The target is [ribosomal protein uS5]-alanine N-acetyltransferase from Pseudomonadota.

Target sequence: MTFPATGIHTDRLLLLPAHPSHARALQAYLLENRDFLKPWEPSRDEAFFELTAITERLETMADKTTNGEALHLLIFSHGTIIGACNFSNIVRGAFQACHLGYALAESVQGKGLMHEALTTAIAHVFDAMQLHRIMANYRPENERSARLLARLGFEREGEARAYLKINGVWADHVLTALINPNDI

Starting minibinder: EIKEDFKKMADKFEKLIADPKTRDSFSPEQLDKFAEAMKNADNPTEKDLATLFLLLNAATIAANGYGNIGVQ

This is the structural model for those sequences.
């Protein structure tokens, strides 16, 4: 049930498993979008953006994807990384769940690209990996993601107050989940 | 099986927060939630598991910079 190493094509995108060979392309994406994404992420020091650090993170992400502990996908358009979607902390047994995170480059916002990517990626997680639940937690201010997750069928399950420190502030998060429709 | 899942998650969480930069991303209230869940480590409930899973997600975001939801 491993995601193909050559990736999966959507109408406009190529979803590739994270791999250290993409370190320079990922660095370019992260640097270009650093300021745009900053309000939605924990604070990052300069070392985070260094090529060696990025390579090491990609090695870990690739290992976890191979071992079934995560599914880390880089989103390509025309040979360029424009974002990522990550299904992390896959737990089997009684829980059979994971957490979803994602982001897209500033230049490609509002074109339905993340919906296209997640439709394909979620289908793989549910049908090929046979997980039961995907959880997605977002800041209330992230209205675009609230709408995207709702369109994908995620339902609100609650709120985590002061869940994570983002940009110096303890941020509340809305808790949502999507249940595998073929596992009800 | 719940006990095994709980132990695996707790071990992962503790490994992540061993890094002070990651630990500093957690409020005292969240660390208290972890401590409360650990009181039931010998017989954890599904609620304990769900609480720990949320904490593990937060630790992963703080440590690795993925798992958070940006904009699209």
């Amino acid at each position: 049930m491993t995601f193909p190493a050559t990736g999966i094509h959507t109408d406009r995108l190529l979803l590739l498993p994270a791999h250290p060979s993409h370190a320079r392309a990922l660095q370019a994406y992260l640097l270009e979008n650093r300021d745009f994404l900053k309000p939605w992420e924990p604070s990052r020091d300069e070392a985070f953006f260094e090529l060696t650090a990025i390579t090491e993170r990609l090695e870990t992400m690739a290992d976890k994807t191979t071992n079934g502990e995560a599914l880390h996908l880089l989103i390509f358009s025309h040979g360029t990384i424009i974002g990522a979607c990550n299904f992390s902390n896959i737990v089997r047994g009684a829980f059979q769940a994971c957490h979803l995170g994602y982001a897209l480059a500033e230049s490609v916002q509002g074109k339905g690209l993340m919906h296209e990517a997640l439709t394909t990626a979620i289908a793989h997680v549910f049908d090929a990996m046979q997980l039961h639940r995907i959880m997605a937690n977002y800041r209330p201010e992230n209205e675009r993601s609230a709408r995207l997750l709702a369109r994908l069928g995620f339902e609100r399950e609650g709120e985590a107050r002061a869940y994570l420190k983002i940009n110096g502030v303890w941020a509340d998060h809305v808790l949502t989940a999507l249940i595998n429709p073929n596992d009800i | 099986e719940i006990k095994e899942d709980f132990k695996k998650m707790a071990d992962k969480f503790e490994k992540l927060i061993a890094d002070p930069k990651t630990r500093d991303s957690f409020s005292p209230e969240q660390l208290d939630k972890f401590a409360e869940a650990m009181k039931n480590a010998d017989n954890p409930t599904e609620k304990d598991l769900a609480t720990l899973f949320l904490l593990l997600n937060a630790a992963t975001i703080a440590a690795n910079g993925y798992g958070n939801i940006g904009v699209q």

All structures and binding outcomes here are computed predictions, not measurements.

Q: How do the binder substitutions L56→H, N64→D, I69→L and Q72→D change affinity for the target?

A: They are predicted to lower it greatly, so the starting design remains the reference. Binder Q72 lies against target Y102, L104, M114 and L148 and hydrogen-bonds to Q109, G110 and R144. The shorter, charged aspartate keeps only M114, while leucine at binder position 69 loses target A136 and Y138. A poorly seated tail may explain the drop, though no substitution is isolated.

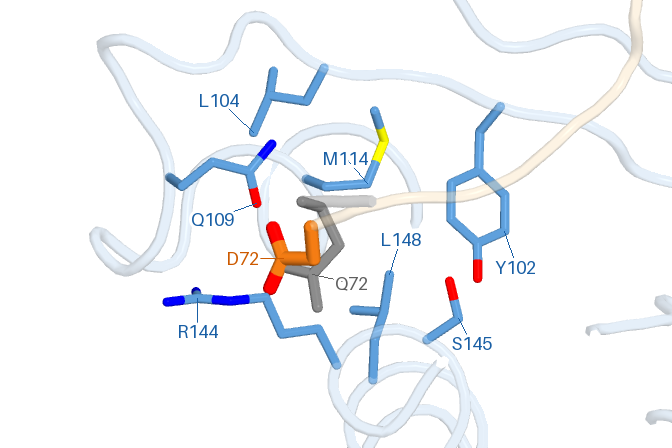
Q72→D near target Y102, L104 and M114, with the old side chain gray, the new one orange and target residues blue. The close-ups each come from a single predicted structure, whose polar contacts are dashed; the description keeps to bonds found in a majority of the models.

Q: Do S27→L and L54→Q help or harm binding?

A: Neither, really, in the prediction, and the reference stays. Binder loop position 27 still touches target W170. In helix 4, glutamine trades leucine's contact with target L175 for hydrogen bonds to H99 and N137, which may only repay the cost of burying a polar group.

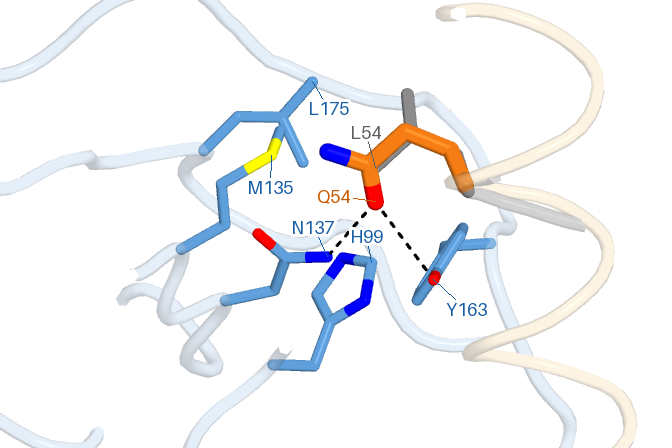
L54→Q among target H99, N137, Y163 and L175.

Q: Is A50→I affinity-enhancing, affinity-reducing or affinity-neutral?

A: Affinity-neutral, as modelled. The larger helix 4 side chain rests on target F95, which alanine hardly reaches, but this candidate does not displace the reference.

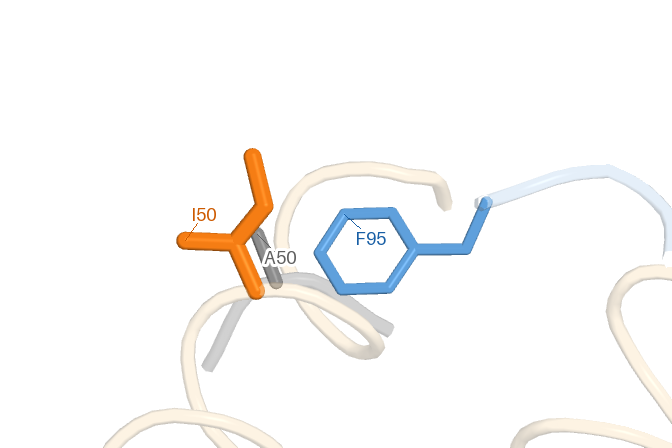
A50→I beside target F95.

Q: True or false: A50→I with N68→Y would cost the binder some binding.

A: False; predicted binding improves, and both enter the reference. Binder position 68 keeps its backbone pairing with target Y102, while tyrosine exchanges a hydrogen bond to the target's W40 backbone for packing and hydrogen bonding with E41. Since A50→I alone is neutral, tyrosine's longer reach probably supplies the gain, although the two could cooperate.

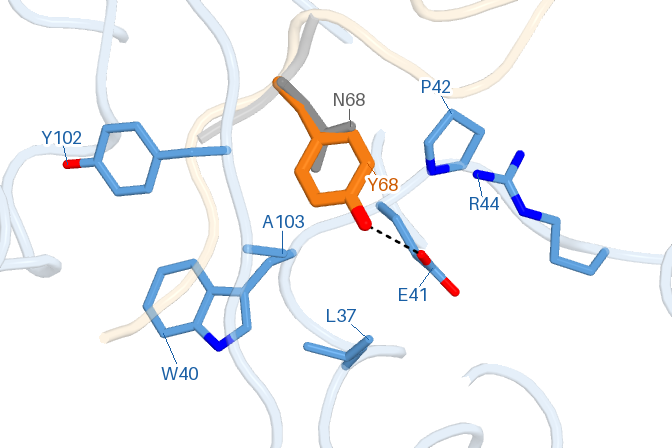
N68→Y near target W40, E41 and Y102.

Q: What does I69→A do to affinity?

A: It lowers predicted affinity and is dropped. Alanine still touches target Y102 and Y138 but loses G101, and binder V71 loses its backbone pairing with target L104. Isoleucine's bulk appears to help position the tail.

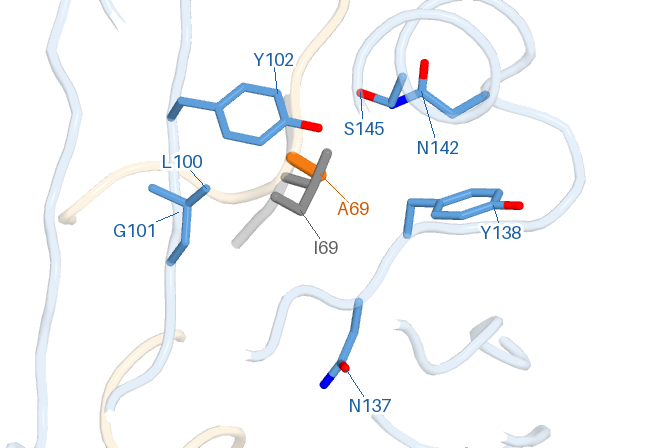
I69→A near target G101, Y102 and Y138.

Q: Do S25→F, S27→A, N57→H and G65→Q help or harm?

A: They harm predicted binding badly, and none is kept. Binder G65 loses its backbone hydrogen bond to target R44 on becoming glutamine, perhaps because the loop needs glycine's flexibility. Binder H57 touches target H99 without asparagine's hydrogen bond, and binder Y68 no longer bonds to target E41. Any of these could contribute.

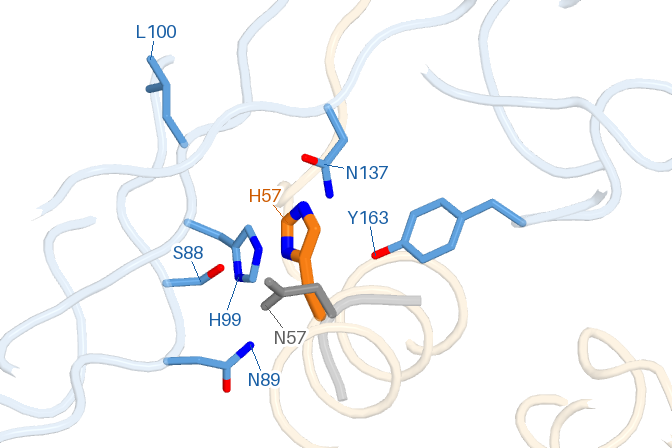
N57→H among target N89, H99 and Y163.

Q: Does the set K12→Q, I50→W, G70→H and Q72→E enhance affinity, reduce it or leave it alone?

A: It sharply reduces computed affinity, so the reference stands. Binder H70 lacks glycine's backbone pairing with target Y102, and binder E72 only grazes the pocket that glutamine fills. Bulk and charge in the tail plausibly outweigh the new tryptophan's contacts with target R133 and M135.

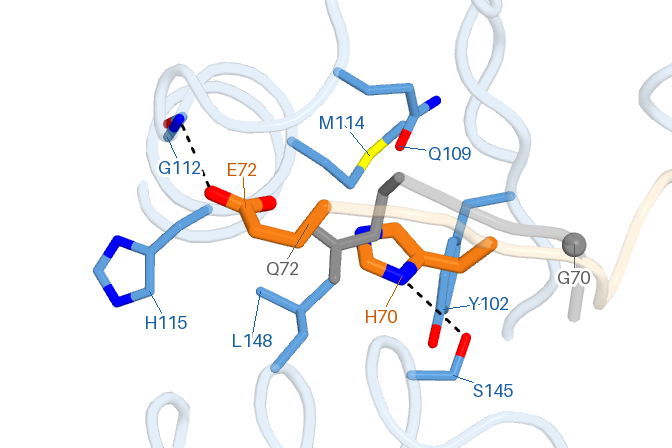
Q72→E and G70→H near target Y102, Q109 and M114.

Q: True or false: D5→T, N57→H, I61→V and I69→A would weaken binding.

A: True in the model, and the candidate is set aside. Binder T5 loses target V91 and a hydrogen bond to the F95 backbone, whereas valine at binder position 61 preserves contact with target P42 and L164. I69→A, already unfavorable alone, again loses target G101 and could account for the decline.

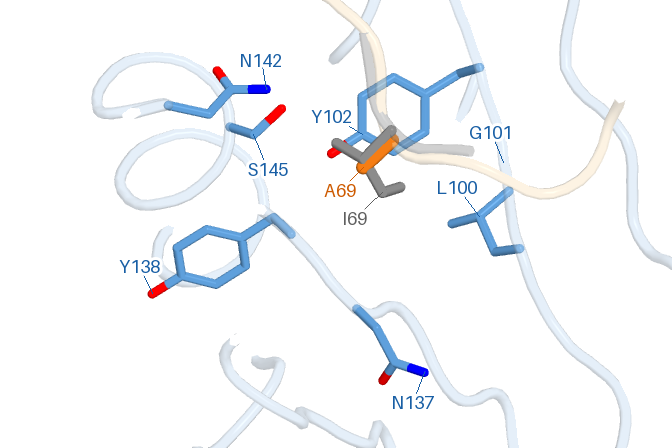
I69→A beside target G101, Y102 and N142.

Q: How does affinity respond to D5→Q, Y66→E, I69→M and Q72→W?

A: It is predicted to fall steeply, leaving the reference unchanged. Binder M69 touches more of the target and binder E66 forms a salt bridge with target K64. However, binder W72 loses hydrogen bonds to the target's G110 and R144 backbones, and binder Q5 loses those to target A94 and F95. Added packing apparently cannot make up for them.

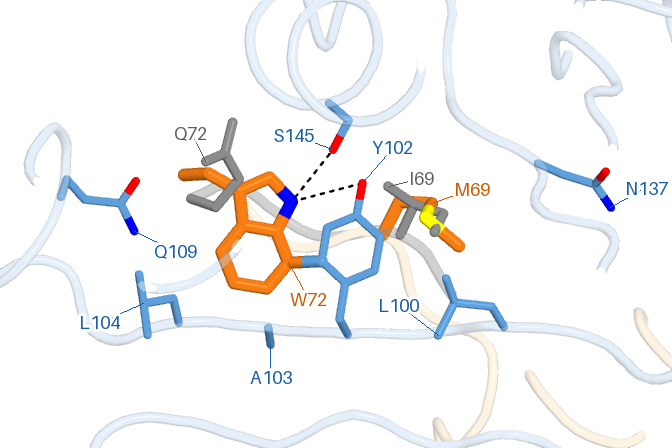
Q72→W and I69→M near target L100, Y102 and L104.

Q: Are A58→W and Y66→N helpful or harmful?

A: Very harmful to predicted binding, and both are discarded. In helix 4, tryptophan reaches target P42 and L164 while binder I61 loses L164, which suggests crowding. Asparagine at binder position 66 still touches target M61 but offers less nonpolar surface. Their effects cannot be separated.

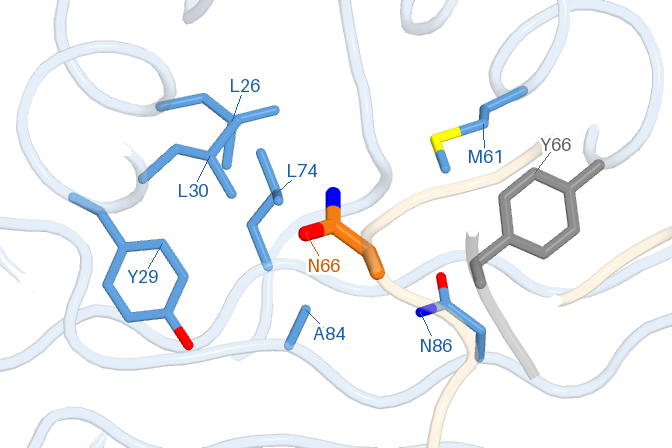
Y66→N near target M61, L74 and N86.

Q: Is F53→H affinity-enhancing, affinity-reducing or affinity-neutral?

A: Affinity-enhancing by prediction, and it joins the reference. This helix 4 position stays against target F95, C98, H99 and M135, and now hydrogen-bonds to H99 and the N89 backbone. Histidine probably suits this partly polar site because its flat ring can both pack and hydrogen-bond.

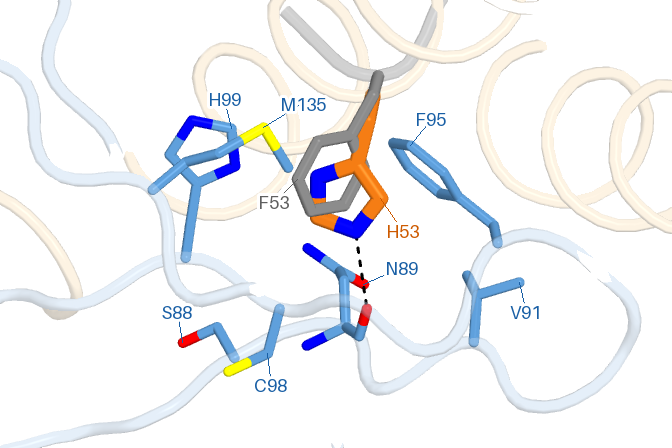
F53→H among target N89, F95, H99 and M135.

Q: True or false: F26→Y would cost some binding.

A: True, modelled binding weakens, so phenylalanine stays. Either ring in this binder loop only brushes target W170. Binder L56 loses contact with target N89, but the contacts offer no clear explanation.

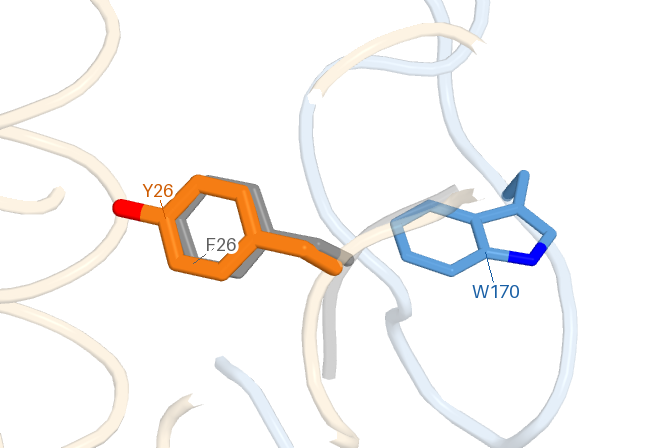
F26→Y beside target W170.

Q: How do E1→Q, L56→R, N57→M and Q72→H change affinity?

A: They are expected to lower it greatly and are not adopted. Binder M57 loses asparagine's hydrogen bond to target Y163, and binder H53 loses its bond to target H99. The terminal histidine keeps much of glutamine's network but leaves target L104. These losses may together outweigh a new salt bridge from binder E46 to target R133.

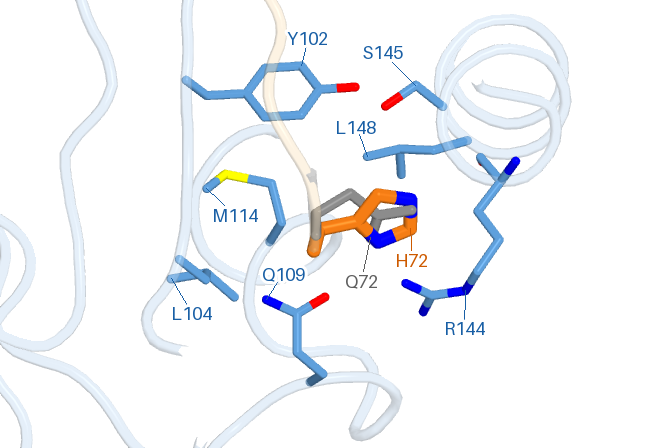
Q72→H near target Y102, L104 and R144.

Q: Do K12→H and L49→K help or harm binding?

A: They harm it in the prediction, and the reference holds. In helix 1, histidine loses lysine's hydrogen bond to target N89. Binder K49 still meets target F95, but its charge may suit that nonpolar ring less well than leucine does.

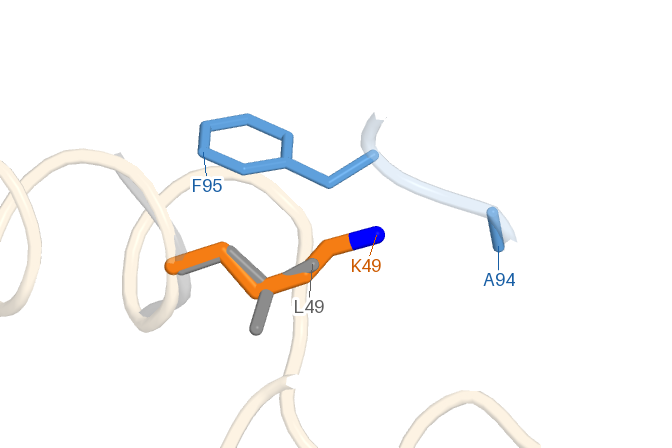
L49→K beside target A94 and F95.

Q: Taken together, are D5→T, H53→F, Y66→E and I69→A enhancing, reducing or neutral?

A: Strongly affinity-reducing, as computed, so none carries forward. Restoring phenylalanine removes the hydrogen bonds to target N89 and H99, and alanine gives up target A136 and N137. Both agree with the single substitutions. Glutamate also puts a charge beside target M61, possibly adding to the cost.

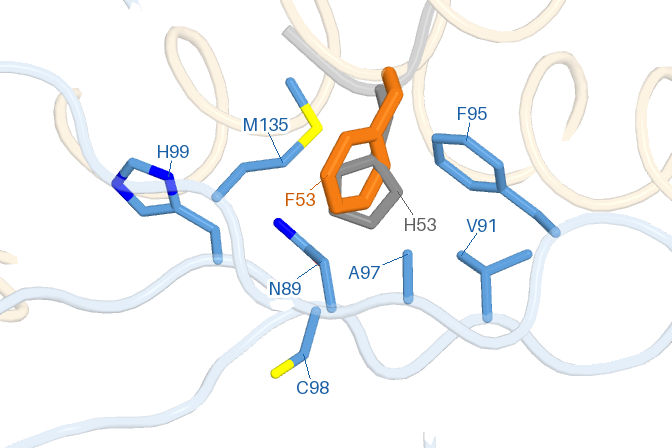
H53→F among target N89, F95 and H99.

Q: True or false: I2→M, D5→T, S27→T and Y66→V would weaken binding.

A: False; predicted binding improves, making this the reference. In helix 1, methionine reaches target A94, while threonine keeps a hydrogen bond to that backbone but sheds other contacts. Binder T27 retains target W170, and binder V66 keeps target M61 while trading H72 for N86. Better nonpolar fit is plausible, but no single substitution can take the credit.

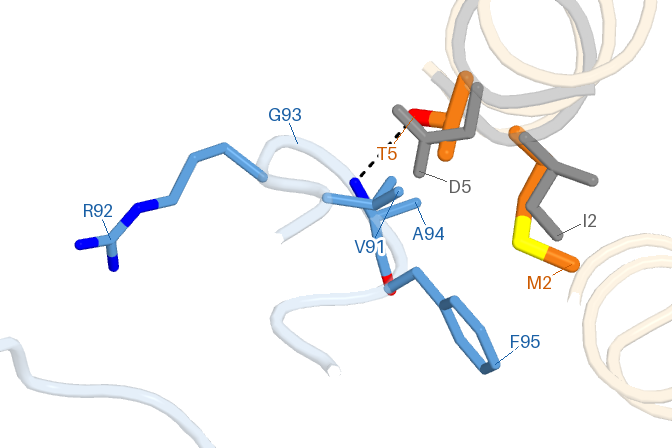
D5→T and I2→M near target V91, A94 and F95.

Q: What do A41→K and I69→A do to affinity?

A: They lower predicted affinity, and neither is retained. Binder loop position 41 makes no lasting target contact either way. Alanine at 69 loses its packing against target Y102, A136 and N137, and binder Q72 loses its backbone pairing with target G110, again suggesting that isoleucine steadies the tail.

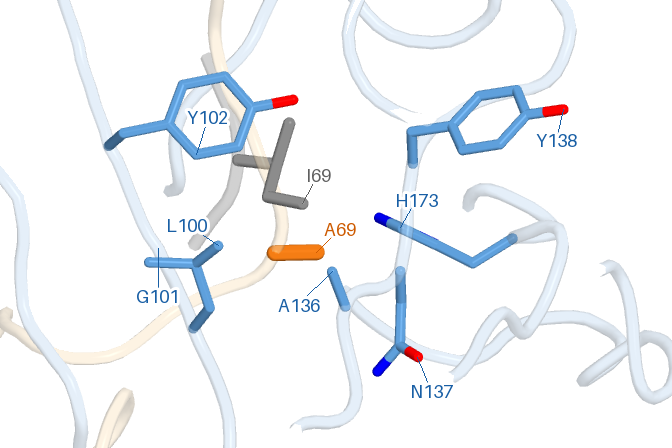
I69→A near target Y102, A136 and N137.

The best design carries I2→M, D5→T, S27→T, A50→I, F53→H, Y66→V and N68→Y, and is predicted to bind far better than the start.

Final sequence: EMKETFKKMADKFEKLIADPKTRDSFTPEQLDKFAEAMKNADNPTEKDLITLHLLLNAATIAANGVGYIGVQ

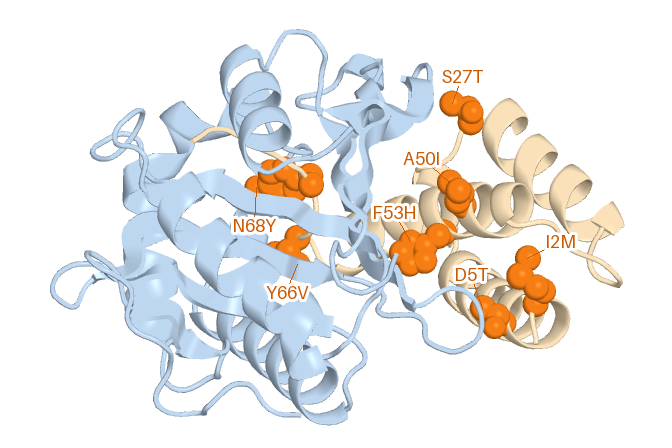
The final complex, with the target pale blue, the binder pale orange and side chains that differ from the start as orange spheres.

The predictions favor a binder whose tail pairs its backbone with target Y102, L104 and G110. That tail does best with tyrosine at 68 to reach target E41, isoleucine at 69 for packing, glycine at 70, and neutral glutamine at 72. Binder V71, never varied, covers target F36 and W40.

Helix 4 supplies the other main surface. Here the predictions favor histidine at 53 for target N89 and H99, asparagine at 57 for target H99 and Y163, and nonpolar side chains at 49 and 50 beside target F95. In the following loop, glycine at 65 and valine at 66 fit well.

The clearest things to avoid are shrinking binder position 69 to alanine and placing tyrosine at 26. With less certainty, since these come in combinations, the predictions also disfavor acidic or aromatic residues at 72, bulk at 58, 65 or 70, and glutamate or asparagine at 66. Extra contacts seldom pay in these models when existing hydrogen bonds are lost.